# Binding a helix-turn-helix regulator from Streptosporangiales

The site on this Streptosporangiales helix-turn-helix transcriptional regulator posed a mixed chemical problem. Tyrosine rings and aliphatic side chains lay among charged groups, spread over strands, helices and loops. A binder had to cover the nonpolar surface while leaving polar groups with partners or access to water.

Target sequence: MRLLPHPATEDIELTEVLRALADPIRLKIVARLATVGEMTCGEATDHLGVHKSTASHHHRALREAGVVYTKQEGRLKYISLRRYDLDARFPGLLDSVITASGDHPADATSGPRPPDATSGDHQAVAASGERGRD

Starting minibinder, 79 residues: MLGPPSEEEERALRRLRRRLREELGPEYAEPAEGPFYSIRKLRAGKISEEEFNERMRFYRRWFGEEFERIVREVHEELQ

Nothing was tested at the bench, and all structures and changes in binding were computational predictions.

In the starting model, the binder's second helix lay against target residues Ala8 to Glu10, Asp87 and Ala88. Its third helix covered the target's strands around Tyr69 and reached target Tyr84 and Asp85. Each variant was made from, and compared with, the best design so far.

## The second helix at target Asp87 and Ala88

Y37M replaced binder Tyr37, which rested against target Asp87 and Ala88. The mutation was expected to reduce affinity and was dropped. Methionine reached only Ala88, suggesting that a flat ring covered this part of the target helix better than a flexible chain.

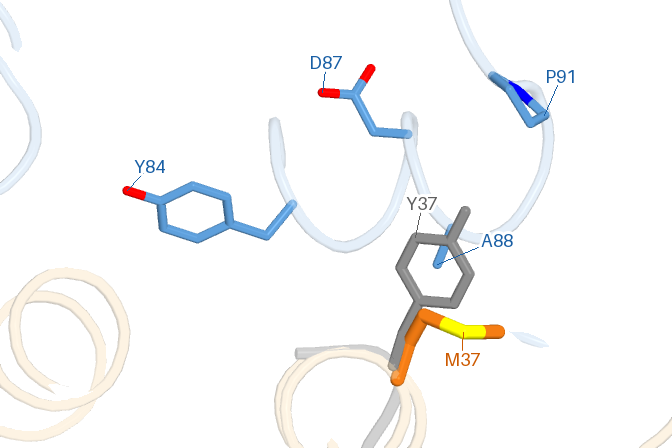
Y37M, with the old side chain in gray, the new one in orange, and target Tyr84, Asp87, Ala88 and Pro91 in blue. The close-ups each come from a single predicted structure, whose polar contacts are dashed; the text counts only contacts that most of the models share.

## The third helix and the target's strands

R57K and W62F came together. Binder Arg57 had no stable partner, whereas Trp62 lay against target Leu3, Glu38, Tyr69 to Lys71 and Tyr78 to Ser80, and hydrogen-bonded to Glu38. Reduced affinity was predicted, so neither mutation was kept. The binder shifted, and Phe62 gained a backbone hydrogen bond to target Lys71 but lost Leu3 and the bond to Glu38. Binder Arg61 also lost its salt bridge to Glu38. This variant alone could not apportion the blame.

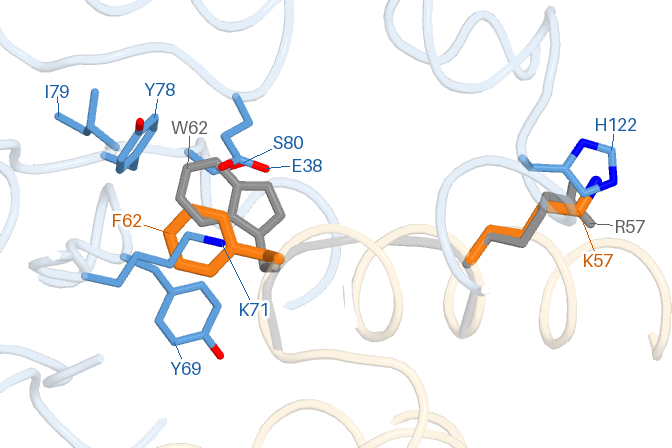
W62F and R57K near target Glu38, Tyr69, Lys71 and Tyr78, with the old binder overlaid on the new pose.

E54D shortened binder Glu54, which only grazed target Tyr84. Affinity was expected to stay about the same, and the starting design remained in place. Aspartate made no lasting contact, so the original touch probably contributed little.

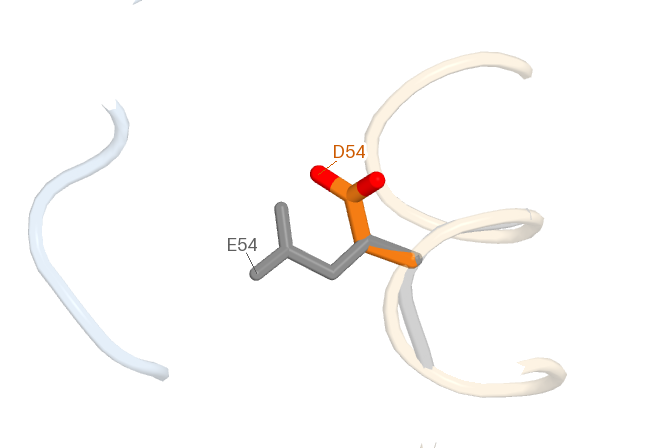
E54D, with the old binder overlaid on the new pose and no target residue near enough to draw.

W62K put lysine in place of the binder tryptophan that spanned the target's strands. This was expected to reduce affinity greatly and was discarded. No reliable binding arrangement emerged. A narrow, charged chain presumably could not replace the broad indole ring.

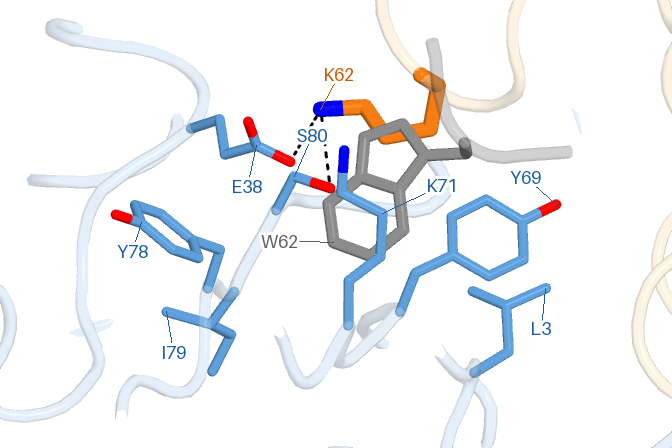
W62K among target Leu3, Glu38, Tyr69, Lys71 and Tyr78.

W62F, now alone, exchanged that same indole for a smaller ring. The prediction was reduced affinity, and tryptophan stayed. Phe62 lost target Leu3, Tyr78 and Ile79, along with the hydrogen bond to Glu38. Aromatic character alone therefore seemed insufficient, since phenylalanine offers less surface and has no ring NH to donate.

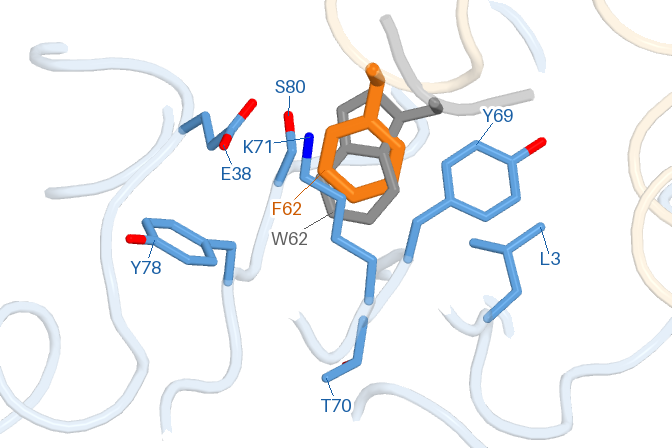
W62F beside target Leu3, Glu38, Tyr69 and Tyr78.

## The second helix and the target's N-terminal loop

E30N was paired with L42F. Binder Glu30 touched target Ala8 and shared a backbone-to-backbone hydrogen bond with Thr9, while binder Leu42 had no persistent target contact. A large reduction in affinity was expected, and the pair was rejected. The variant could not be placed with confidence, leaving no contacts to implicate either mutation.

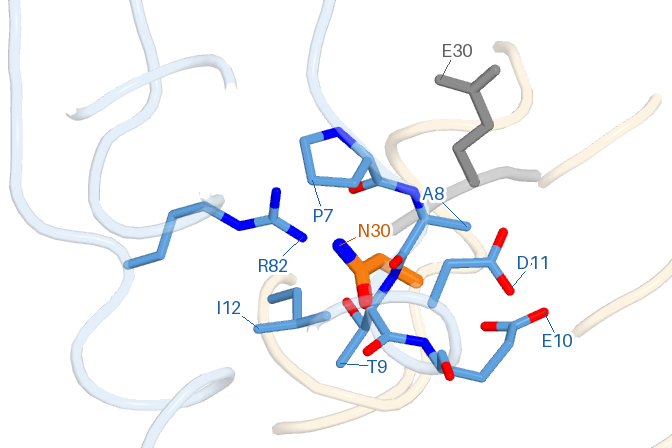
E30N near target Pro7, Ala8, Thr9 and Glu10, with the variant overlaid on the earlier design's pose.

Next, E30N altered the same contact with target Ala8 alongside F36L, at a binder position with no regular target partner. This combination was expected to enhance affinity and became the best design so far. Asn30 preserved the earlier contacts, touched target His6 and hydrogen-bonded to its backbone, while Leu36 stayed out of contact. An amide can donate a hydrogen bond where a carboxylate cannot, a plausible advantage, although the two mutations were not separated here. The result also cast suspicion on L42F in the preceding variant.

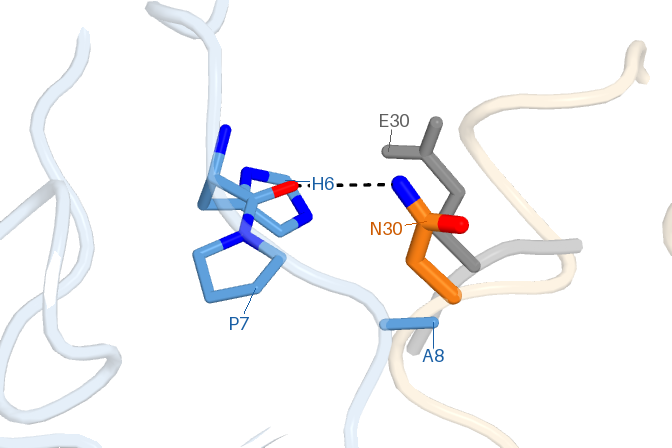
E30N beside target His6, Pro7 and Ala8.

N30Q added a methylene to the binder amide lying against target His6 and Ala8. With affinity predicted to fall, asparagine was retained. Glutamine made the same local contacts, although binder Trp62 lost its hydrogen bond to target Glu38. The loop contacts did not explain the result, but a longer chain may cost more to immobilize.

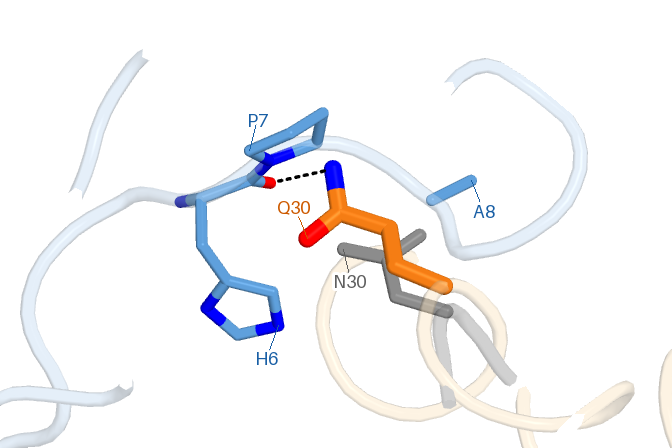
N30Q beside target His6, Pro7 and Ala8.

## Both helices and the surface around target Asp85

L42Y introduced a phenol ring at binder Leu42, which lacked a steady target partner. It was expected to reduce affinity and was set aside. Tyr42 made no contact either, but amid several changes elsewhere, binder Phe58 left target Tyr69 and binder Tyr59 lost its hydrogen bond to target Asp85. A bulky ring here may have disturbed the seating of the helices, which would also fit the variant containing L42F.

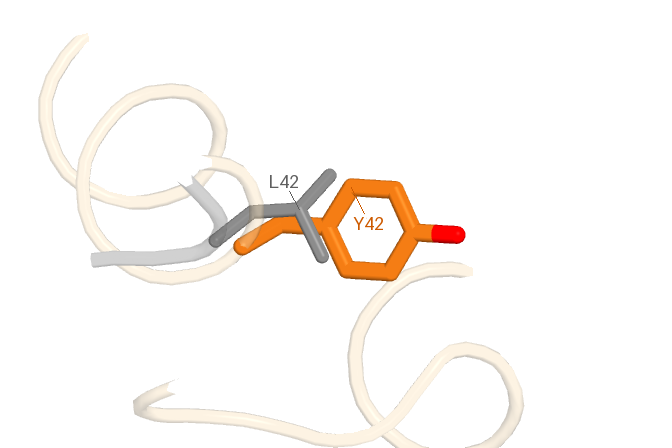
L42Y, with no target residue close enough to show.

R55V and Y59V changed two binder residues that leaned on target Tyr84, of which Tyr59 also hydrogen-bonded to Asp85. Predicted affinity was reduced, and both were left behind. Val55 still touched Tyr84, whereas Val59 no longer engaged the target. That pointed toward position 59 without isolating it.

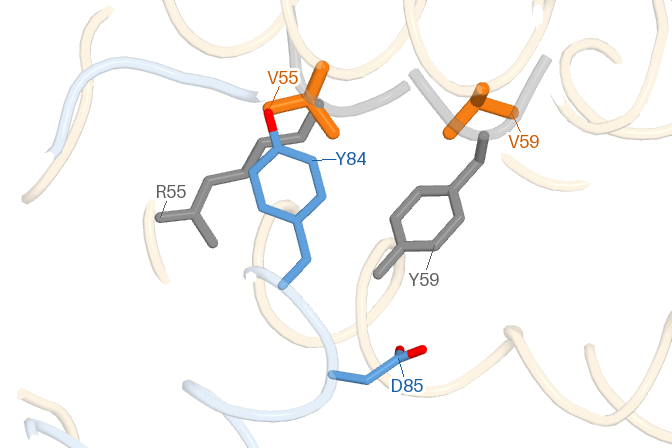
R55V and Y59V opposite target Tyr84 and Asp85.

Y28H replaced binder Tyr28, which had no consistent contact with the target. The mutation was expected to enhance affinity and was carried forward with E30N and F36L. His28 had no steady partner either, so the contacts offered no explanation.

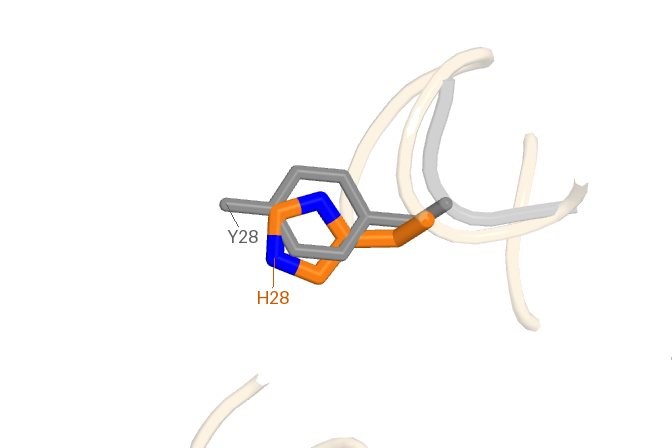
Y28H, with no target residue within drawing range.

G34S added a side chain where binder Gly34 only brushed target Asp85 and Ala88. Affinity was expected to drop sharply, so glycine remained. Ser34 touched and hydrogen-bonded to Asp85, while binder Tyr59 lost its own bond to that carboxylate. Serine may have crowded a close approach and displaced a more useful interaction, illustrating why a new hydrogen bond need not be a net gain.

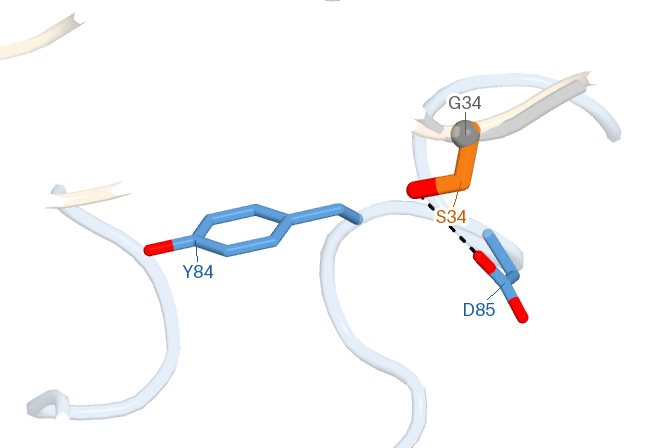
G34S near target Tyr84 and Asp85, with the old binder overlaid on the new pose.

Y59L changed only the binder tyrosine that met target Tyr84 and Asp85. It was expected to reduce affinity substantially and was not adopted. Leu59 held neither contact. Hydrophobicity apparently could not substitute for the ring's reach and its terminal hydroxyl.

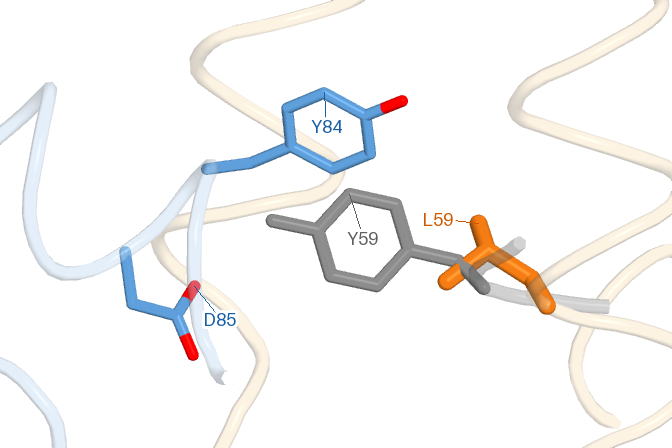
Y59L opposite target Tyr84 and Asp85.

## The second helix near target His6 and Ala8

N30E restored the original glutamate where binder Asn30 touched target His6 and Ala8. The reversal was predicted to reduce affinity, and Asn30 stayed. Glu30 kept Ala8 and the backbone bond to target Thr9 but lost His6. Because binder Leu36 was unchanged, this comparison isolated a benefit of asparagine, probably its fit against the loop.

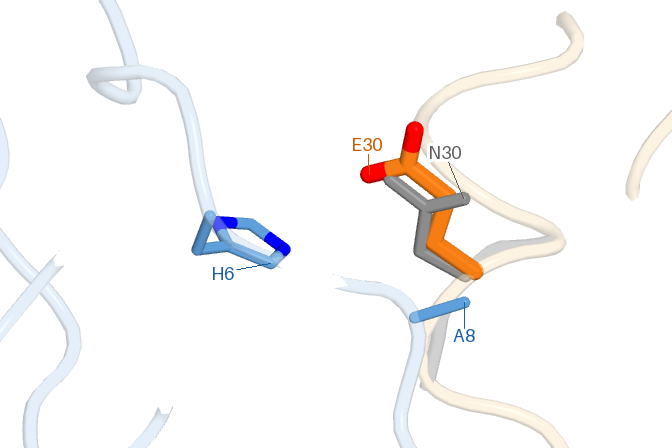
N30E near target His6 and Ala8, with the old binder overlaid on the new pose.

P35M replaced binder Pro35, a second-helix residue without a lasting target contact. Enhanced affinity was expected, and the mutation joined the best design so far. Met35 did not engage the target either. Proline lacks the backbone NH used in helical hydrogen bonding, so its removal may have steadied the helix, though the contacts could not establish this.

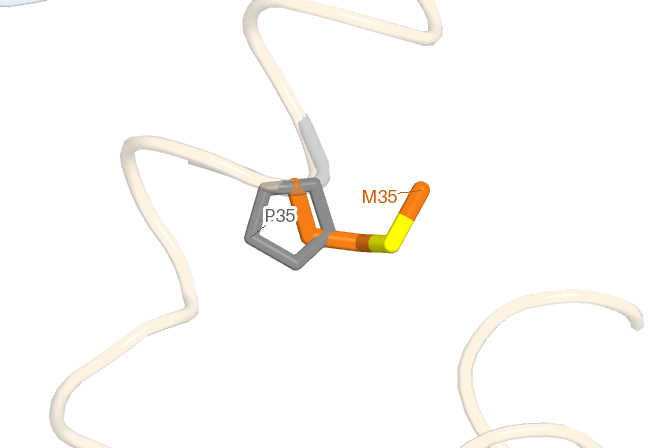
P35M, with the old binder overlaid on the new pose and no target residue near enough to appear.

## The third helix at target Tyr84 and Asp85

Y59T put a short hydroxyl-bearing side chain in place of binder Tyr59, which lay against target Tyr84 and Asp85 and hydrogen-bonded to the latter. A steep reduction in affinity was predicted, and tyrosine was kept. Thr59 made no stable contact, and binder Phe58 lost target Tyr69. As with valine and leucine, the side chain seemed too short to span the gap.

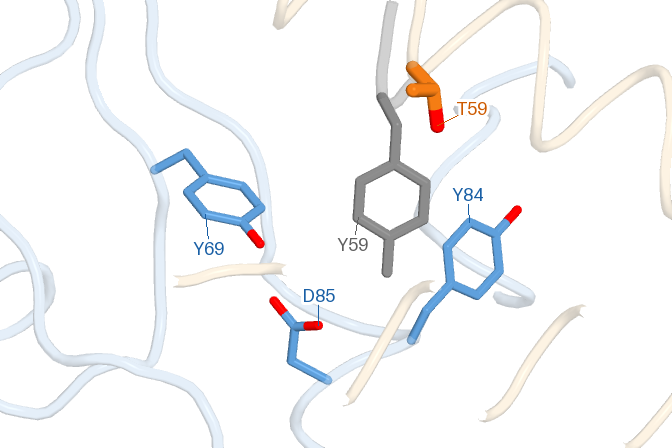
Y59T near target Tyr69, Tyr84 and Asp85.

## The whole interface

The best design overall carried Y28H, E30N, P35M and F36L. Together these were expected to enhance affinity greatly over the start, and the interface was modelled with confidence.

Final sequence: MLGPPSEEEERALRRLRRRLREELGPEHANPAEGMLYSIRKLRAGKISEEEFNERMRFYRRWFGEEFERIVREVHEELQ

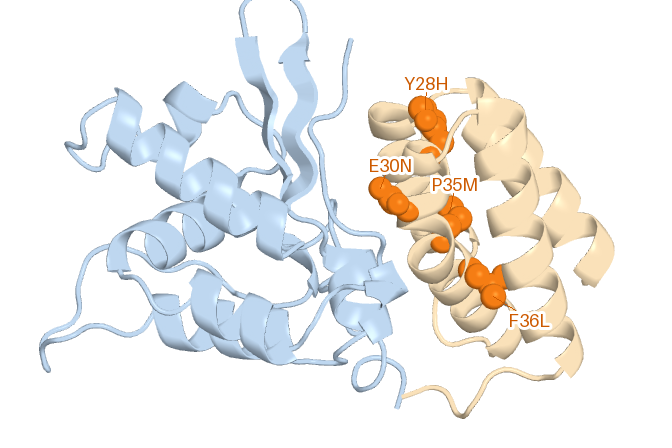
The final complex, with the target in pale blue, the binder in pale orange and the side chains that differ from the start as orange spheres.

The predictions favored three large aromatic residues on the binder: Trp62 across the target's strands, Tyr59 reaching target Tyr84 and Asp85, and Tyr37 over target Asp87 and Ala88. They also preferred a short neutral amide, binder Asn30, at the target's N-terminal loop. Binder Phe58 and Phe63 covered target Tyr69, and binder Arg17, Lys41 and Arg61 formed salt bridges with target Glu10, Asp87 and Glu38, respectively, although none of these five positions was varied.

Away from direct contact, the models favored histidine at binder position 28 and methionine over proline at 35, while the contribution of Leu36 remained unresolved. They weighed against shrinking the three aromatic anchors, lengthening Asn30, replacing Gly34 with serine, or placing an aromatic ring at binder position 42.